# Designing a nanobody against a tyrosine phosphatase domain protein

The target is Tyrosine specific protein phosphatases domain-containing protein.

Target sequence: MTDPIVLPLEKVRNPRDLGGYIGYEGRKVKMRRLLRTGKISDITPHDEKFLLNYGLTKIIDLRSPLECRKMPDSQIPGVDHIDLSISTDDNTKGGKKDLAKVFAVYRKDQYAGFRMMCDRYRSHVVKEHAQNSLHKILEVLANTENGAVLYHCSEGKDRTGIVTVMILYLLGVDMETIRQDYLYSNYMLNSYRAIRDQKMKEDGENLCFRANMRILGSVSDAFLDTSLIAIEKEFGGIDNYLREKVGVTPQLRDRLRELYLED

Starting nanobody, numbered sequentially along the chain: DVQLQESGGGSVQAGGSLTLSCTASGLFLLFNSFGWYRQAPGKERELIATIGVRGKTKYKDSVQGRFIITRDNTGDNTKSTVTLQMNRLKPEDTAVYYCNTEDRFDLTQTWGQGTRVTVSS

Modelled complex:
Amino acid sequence: MTDPIVLPLEKVRNPRDLGGYIGYEGRKVKMRRLLRTGKISDITPHDEKFLLNYGLTKIIDLRSPLECRKMPDSQIPGVDHIDLSISTDDNTKGGKKDLAKVFAVYRKDQYAGFRMMCDRYRSHVVKEHAQNSLHKILEVLANTENGAVLYHCSEGKDRTGIVTVMILYLLGVDMETIRQDYLYSNYMLNSYRAIRDQKMKEDGENLCFRANMRILGSVSDAFLDTSLIAIEKEFGGIDNYLREKVGVTPQLRDRLRELYLED
Amino acid sequence: DVQLQESGGGSVQAGGSLTLSCTASGLFLLFNSFGWYRQAPGKERELIATIGVRGKTKYKDSVQGRFIITRDNTGDNTKSTVTLQMNRLKPEDTAVYYCNTEDRFDLTQTWGQGTRVTVSS
Repeated sequence: MTDPIVLPLEKVRNPRDLGGYIGYEGRKVKMRRLLRTGKISDITPHDEKFLLNYGLTKIIDLRSPLECRKMPDSQIPGVDHIDLSISTDDNTKGGKKDLAKVFAVYRKDQYAGFRMMCDRYRSHVVKEHAQNSLHKILEVLANTENGAVLYHCSEGKDRTGIVTVMILYLLGVDMETIRQDYLYSNYMLNSYRAIRDQKMKEDGENLCFRANMRILGSVSDAFLDTSLIAIEKEFGGIDNYLREKVGVTPQLRDRLRELYLED
Repeated sequence: DVQLQESGGGSVQAGGSLTLSCTASGLFLLFNSFGWYRQAPGKERELIATIGVRGKTKYKDSVQGRFIITRDNTGDNTKSTVTLQMNRLKPEDTAVYYCNTEDRFDLTQTWGQGTRVTVSS
């Protein structure tokens, strides 16, 4: 089993290089080509210099327009910044009072966060917007001859995780390796969740609320399987989904394998 | 975008009082905590008081009992006023005071520009 490659970044959460995984025909995923992270707002000069020296040429922001407005990415000179959101702002109905009601439920219903995460994971694969964005992400990758592409969401775990599943699957990486890469986000985000929990505890939030916040900050087999089961039931499996809904041709798949697998 | 504006700084003699104010505007401020920091000349910026989303307060030992942080939110939750009542001021309290807010979920922070407080002996 190949250990995940963690990048030495100071202010970027969950930063990993996908190189080294065994893909199609036993060929390894290339190093310094595919990077996954959390958001890159307020990066340090050290982080910027590291990423430039690492060959970074493109950043794909998977976040919704609202998230991008709230916390814009740092602009890195010479690097293309591309917005390809997985989710829209369509689920903003009800406004600020509805969020207070959601948090009141979190204080009483230990499973509310879990159900919200399952709903999000289904939505990330069944919505046409997400499918269209995934196609465009793969086209960006197919048009990147050299250098690294970094893609991210807020914590680099969910939308980034789903995109990573699809990329690695197309590169012929086995599903158990893909799942272990997905689950590694829990290890990467332990400190973030602990700091957040302590602050909520000091602010007087009960254990039920904090448990909901912890699951919202986690990845789970149940979340990933919600996406995969939806793909199986609604689209006939991941191969059919990628072909028919995402629009991955054999030519696109072969191009990705050519660019991102070692000889 | 969250915006913070501090006011209320100035000069006062030791033993006196000042009230600092921080007016915050932006989306979803109901879900942010607030803090006051200070930075004395030649020293690192230090956290001196916080008030959480649920109203719990915490104070650095050096200001406990003398400083009081309070928070008033508007009914539409797009504006908050955070106040630091500073009593029994000492020359050691001389610093630039900064308002800070933090999103409780992603821990991102926004800072004000600072307001100067000078306490003369």

All structures and outcomes here are computed, not measured.

## Variant 1

In the starting binder, CDR2 Lys56 touches target Asp203 and Gly204, and CDR3 Thr108 touches target Met71. Would K56P with T108D help or hurt the interaction?

Prediction: Help. Pro56 keeps the Asp203 contact, and Asp108 adds a salt bridge to target Lys39, a possible source of the gain. This becomes the working design.

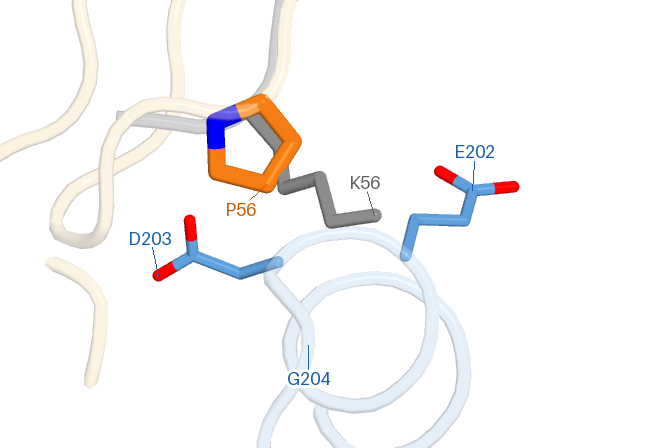
K56P beside target Glu202, Asp203 and Gly204, with the old side chain gray, the new one orange and target residues blue. Here and below, any dashes link polar atoms that lie close in one sampled model; the description keeps to bonds found in a majority of the models.

## Variant 2

CDR1 Phe31 rests on target Leu99 and Phe103, while CDR2 Arg54 pairs with target Glu205. Is binding stronger or weaker with F31R and R54S?

Prediction: Weaker. Arg31 keeps both contacts but sits near positive target Lys70, and Ser54 trades the salt bridge for a hydrogen bond. Either could be costly, and neither is kept.

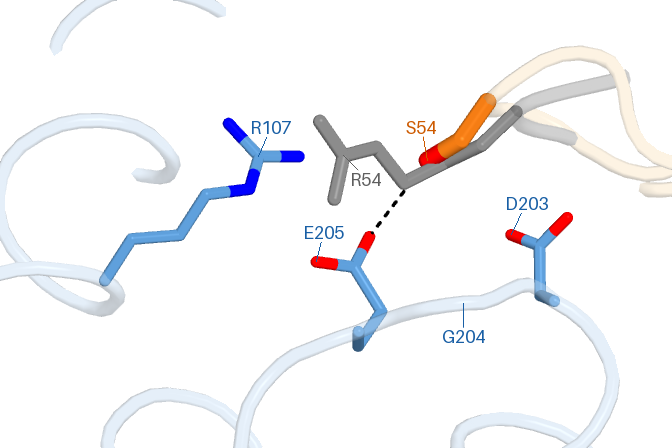
R54S beside target Arg107, Asp203 and Glu205.

## Variant 3

In CDR3, Glu102 forms a salt bridge with target Lys199, and Arg104 with target Asp203 and Glu205. What is the effect of E102S with R104M on binding?

Prediction: Negative, strongly so. Both new side chains only graze the target, so the lost salt bridges probably go uncompensated.

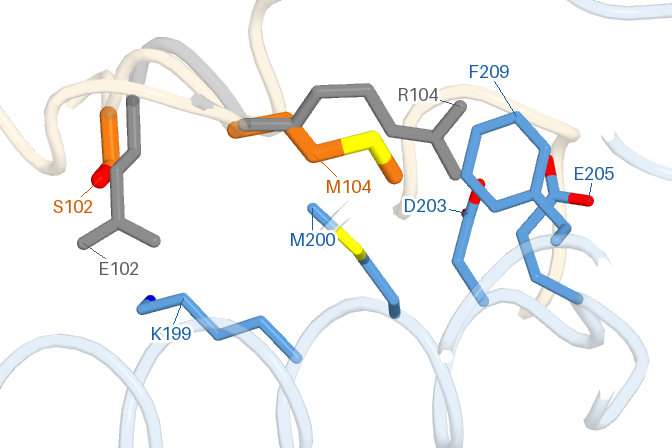
R104M and E102S near target Lys199, Asp203 and Glu205.

## Variant 4

CDR1 Asn32 has no lasting target contact, while binder Arg54 and Arg104 both pair with target Glu205 near target Arg107. What do N32R, R54S and R104M do to binding?

Prediction: They enhance it, and all three enter the working design. The binder shifts: Ser54 hydrogen-bonds to Glu205, Met104 meets target Phe209 and Met213, and binder Leu27 reaches target Arg69 and Lys70. Arg32 finds no steady partner.

R54S and R104M each appeared in a losing variant. Removing both arginines together may ease repulsion from Arg107 and allow the new pose, though N32R could also contribute.

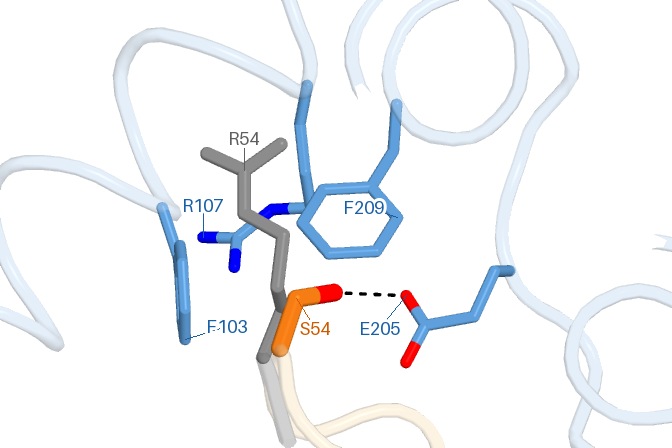
R54S near target Arg107, Glu205 and Phe209, with the old binder overlaid on the new pose.

## Variant 5

Binder Phe31 touches target Leu99 and Phe103, Ser54 hydrogen-bonds to target Glu205, and CDR3 Phe105 lies against target Arg196. Would F31S, S54I and F105M help or hurt?

Prediction: Hurt, considerably. Met105 reaches target Phe103 and Met213, but Ser31 loses Leu99 and Ile54 loses the Glu205 hydrogen bonds. The pose also moves, detaching binder Leu27, and these losses likely outweigh the gains.

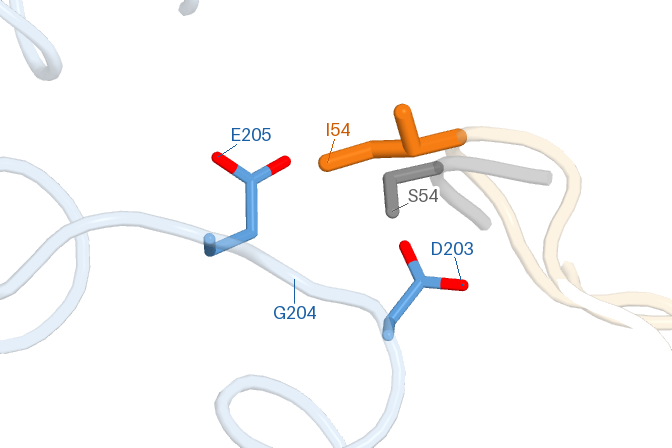
S54I near target Asp203, Gly204 and Glu205, with the old binder overlaid on the new pose.

## Variant 6

CDR1 Phe28 leans on target Leu66 and Lys70, and CDR3 Asp106 bridges target Lys39 and Lys70. Do F28P and D106R make binding stronger or weaker?

Prediction: Much weaker. Arg106 pairs with target Asp42 but gives up both lysines, while Pro28 swaps packing against Lys70 for a backbone hydrogen bond. Reversing a charge beside two lysines is a plausible cause.

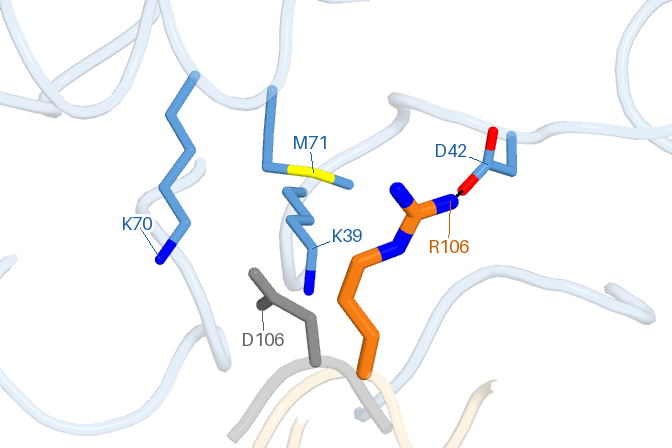
D106R among target Lys39, Asp42, Lys70 and Met71.

## Variant 7

Binder Ser54 fits against target Arg107, Glu205 and Phe209, and CDR3 Asp103 pairs with target Lys70. What is the effect of S54R with D103G?

Prediction: Strongly negative. Gly103 loses its salt bridge. Arg54 gains one with Glu205 but brings positive charge near Arg107, and the shifted binder's Leu27 and Phe28 leave Lys70. Both substitutions may contribute.

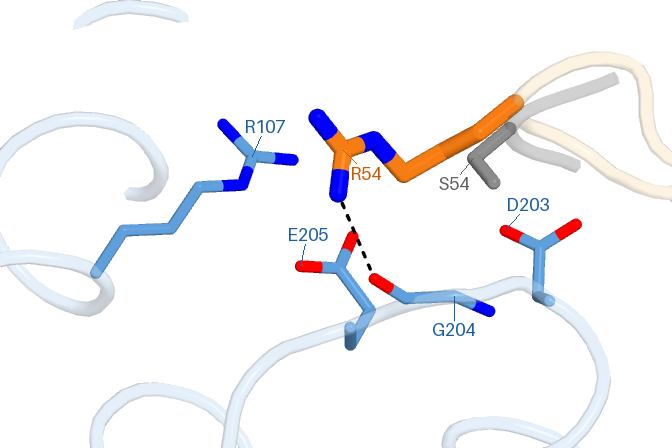
S54R near target Arg107 and Glu205, with the old binder overlaid on the new pose.

## Variant 8

Binder Ser54 hydrogen-bonds to target Glu205, and Pro56 rests on target Gly204 and Glu205. What do the reversions S54R and P56K do to binding?

Prediction: They impair it. Both restored residues touch target Asp203, and binder Leu27 and Phe28 again leave target Lys70. Several salt bridges form, suggesting that the pose matters more here than extra charge pairs.

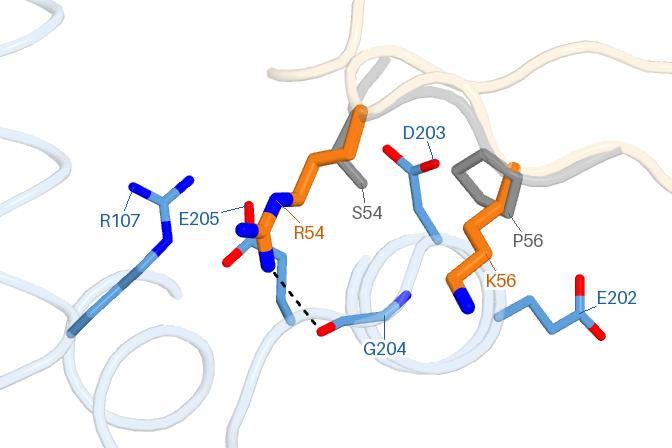
S54R and P56K near target Arg107, Asp203 and Glu205, with the old binder overlaid on the new pose.

## Variant 9

Binder Pro56 contacts target Gly204 and Glu205, and Met104 contacts target Phe209 and Met213. Would P56Y with M104Y help or hurt?

Prediction: Hurt. Tyr56 exchanges Glu205 for target Arg107, while Tyr104 adds target Met200 and a hydrogen bond to Asp203. These richer contacts do not explain the decline.

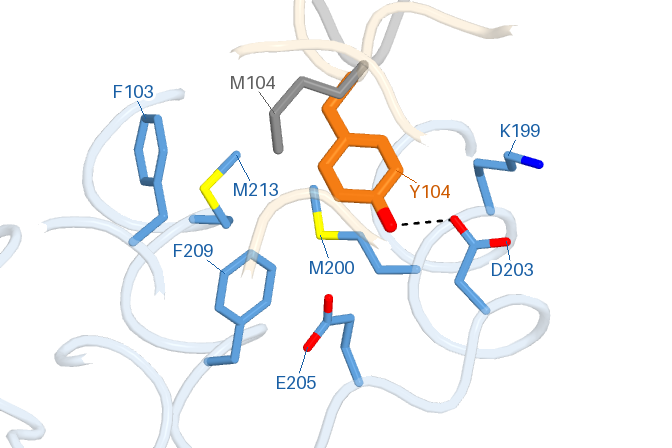
M104Y among target Met200, Asp203, Phe209 and Met213.

## Variant 10

CDR1 Leu30 touches target Leu99, and binder Ser54 sits against target Arg107 and Phe209. Is binding stronger or weaker with L30D and S54K?

Prediction: Weaker. Asp30 loses the hydrophobic contact. Lys54 behaves like arginine, pairing with target Glu205 close to Arg107 in a shifted pose. Lost packing and repulsion may both matter.

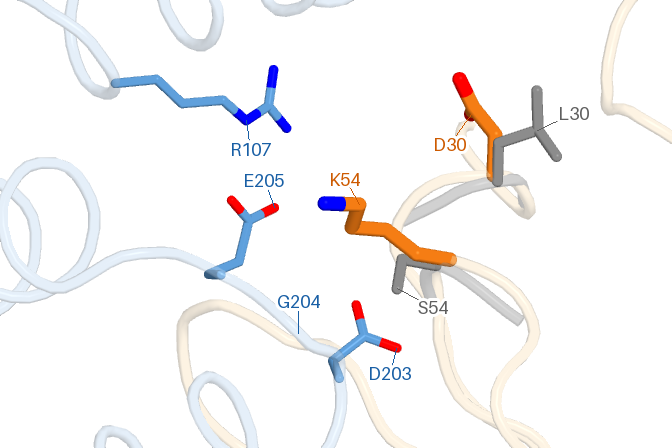
S54K and L30D with target Arg107, Asp203 and Glu205, the old binder overlaid on the new pose.

## Variant 11

In CDR2, Val53 touches target Phe103, and Lys58 hydrogen-bonds to the backbone of target Glu202. CDR3 Leu107 lies on target Tyr192, Ile195 and Arg196. What is the effect of V53Q, K58H and L107F?

Prediction: Negative. Gln53 preserves its contacts and Phe107 adds target Lys199, but the shorter His58 loses the hydrogen bond, perhaps the costliest change.

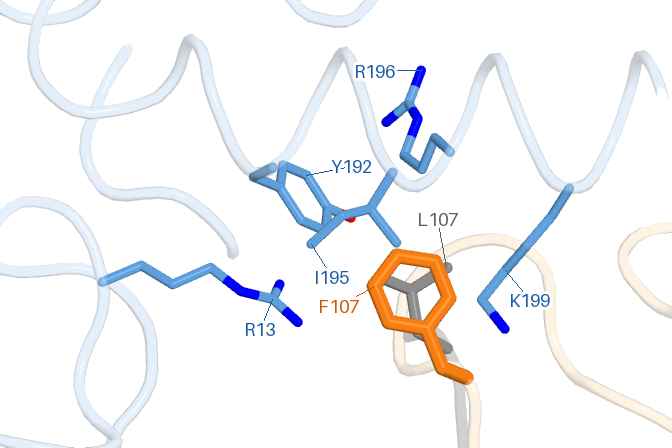
L107F beside target Tyr192, Ile195, Arg196 and Lys199.

## Variant 12

Binder Pro56 rests on target Gly204 and Glu205, and Phe105 on target Arg196. What do P56K and F105M do to binding?

Prediction: They impair it greatly. Met105 reaches target Met213, but Lys56 moves to target Asp203 and binder Leu27 detaches. Losing proline's rigidity may let the pose slip.

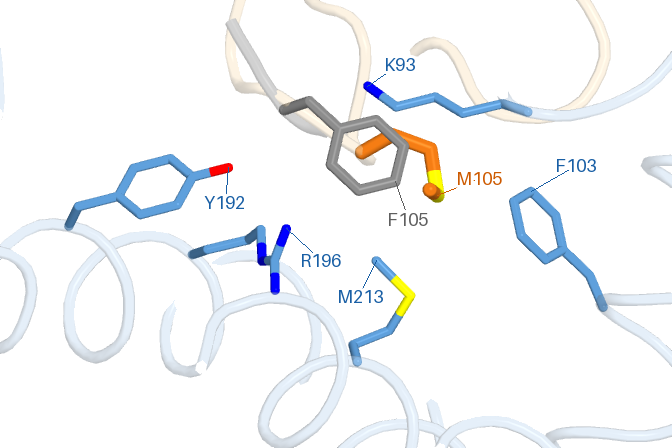
F105M among target Phe103, Tyr192, Arg196 and Met213.

## Variant 13

Binder Phe31 contacts target Leu99 and Phe103, while Phe105 touches target Arg196 and makes a backbone hydrogen bond to target Tyr192. Would F31R with F105M help or hurt?

Prediction: Help, and both join the working design. Met105 keeps that bond and settles against target Met213 and Leu216. Flexible methionine may suit this hydrophobic patch when the pose holds, as it does not in variants 5 and 12. Arg31 loses its packing and lies near target Lys70, so its contacts suggest no benefit, but neither substitution is tested alone.

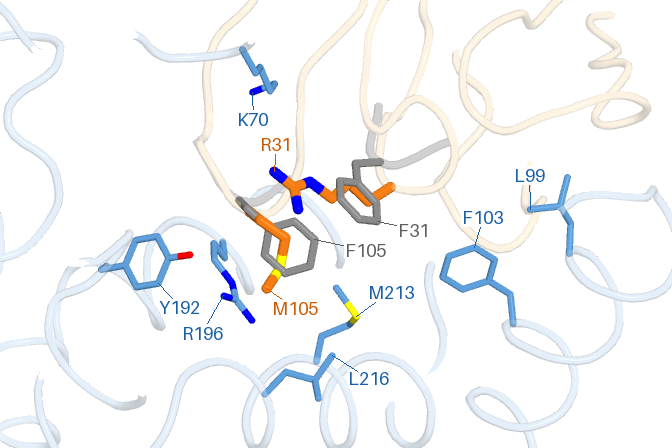
F105M and F31R with target Lys70, Leu99, Met213 and Leu216.

## Variant 14

Binder Leu30 touches target Leu99, and Ser54 now hydrogen-bonds to both target Arg107 and Glu205. Do L30I and S54R make binding stronger or weaker?

Prediction: Weaker. Ile30 adds target Ala100, but Arg54 puts a like charge beside Arg107, and binder Leu27 lifts away. The recurring shift points to Arg54 as the likelier cause.

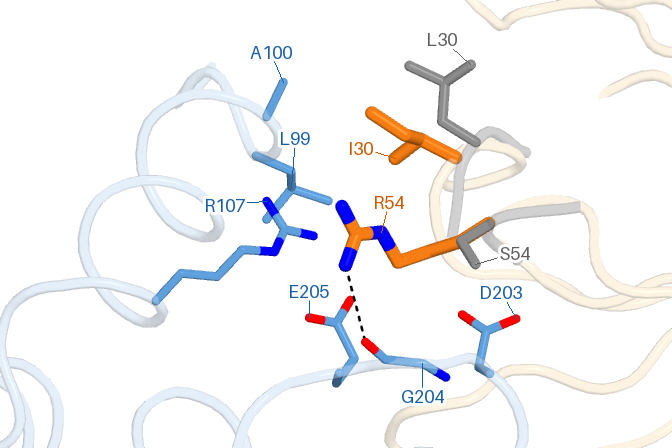
S54R and L30I with target Leu99, Ala100, Arg107 and Glu205, the old binder overlaid on the new pose.

## Variant 15

Binder Phe28 covers target Leu66, Glu67 and Lys70, while Ser54 links target Arg107 and Glu205. What is the effect of F28W with S54W?

Prediction: Strongly negative. Trp28 retains only Lys70. Trp54 still bonds to Glu205 but lies on target Ala100 and Phe103, and binder Val53 loses contacts. The rings may be too bulky.

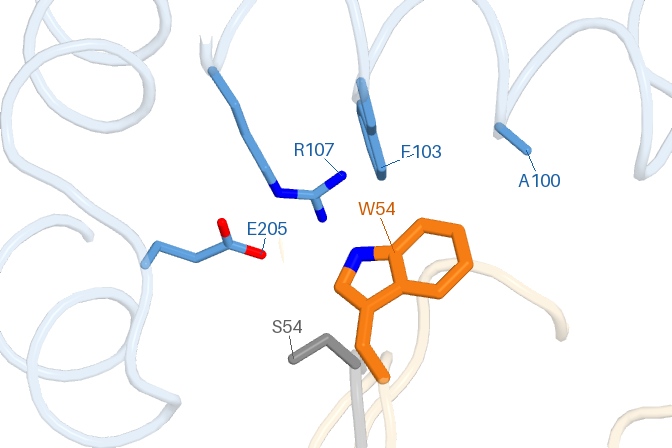
S54W among target Ala100, Phe103, Arg107 and Glu205.

## Variant 16

Binder Leu30 touches target Leu99, and CDR2 Thr50 just brushes target Asp203. What do L30V and T50Q do to binding?

Prediction: They impair it greatly. Val30 adds target Ala100, and Gln50 has no steady partner. These local changes explain little, but the binder shifts and its Leu27 loses target Arg69 and Lys70, which may account for the drop.

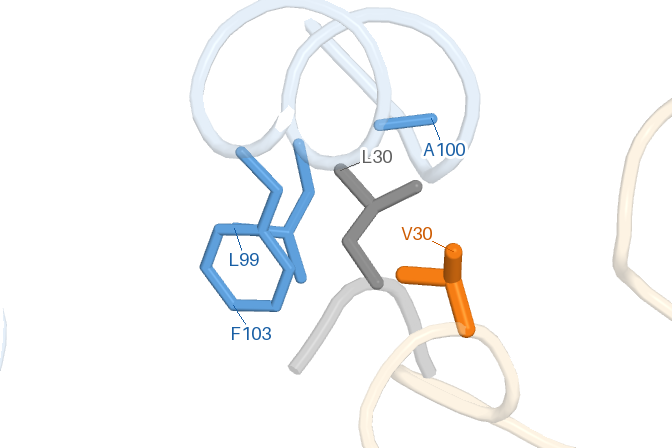
L30V beside target Leu99, Ala100 and Phe103.

## What the predictions favor

The best design is variant 13, predicted to bind far better than the start. It carries F31R, N32R, R54S, K56P, R104M, F105M and T108D.

Final sequence: DVQLQESGGGSVQAGGSLTLSCTASGLFLLRRSFGWYRQAPGKERELIATIGVSGPTKYKDSVQGRFIITRDNTGDNTKSTVTLQMNRLKPEDTAVYYCNTEDMMDLDQTWGQGTRVTVSS

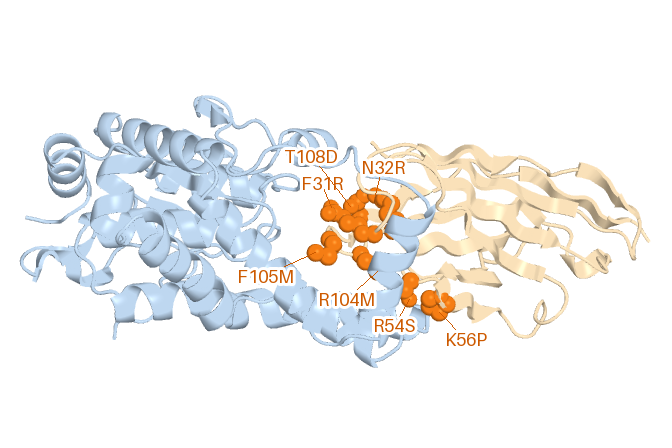
The final complex, with the target pale blue, the binder pale orange and substituted side chains as orange spheres.

In CDR3, the predictions favor acids facing the target's lysines: Glu102 for Lys199, and Asp103, Asp106 and Asp108 around Lys70 and Lys39. Between them, hydrophobic binder Met104, Met105 and Leu107 cover target Met200, Met213, Leu216 and Tyr192.

In CDR2, they favor a small hydrogen-bonding serine at 54, provided Met104 accompanies it, along with rigid Pro56 and long Lys58. In CDR1, they favor hydrophobic Leu27 and Phe28 against the target helix bearing Leu66 and Lys70, and Leu30 against target Leu99.

Once this pose is established, variants fare worse with large or positive residues at 54, with CDR3 acids removed, or with shifts that pull Leu27 away, even when new salt bridges appear. Because substitutions always come in groups, each preference is an inference that depends on the rest of the binder.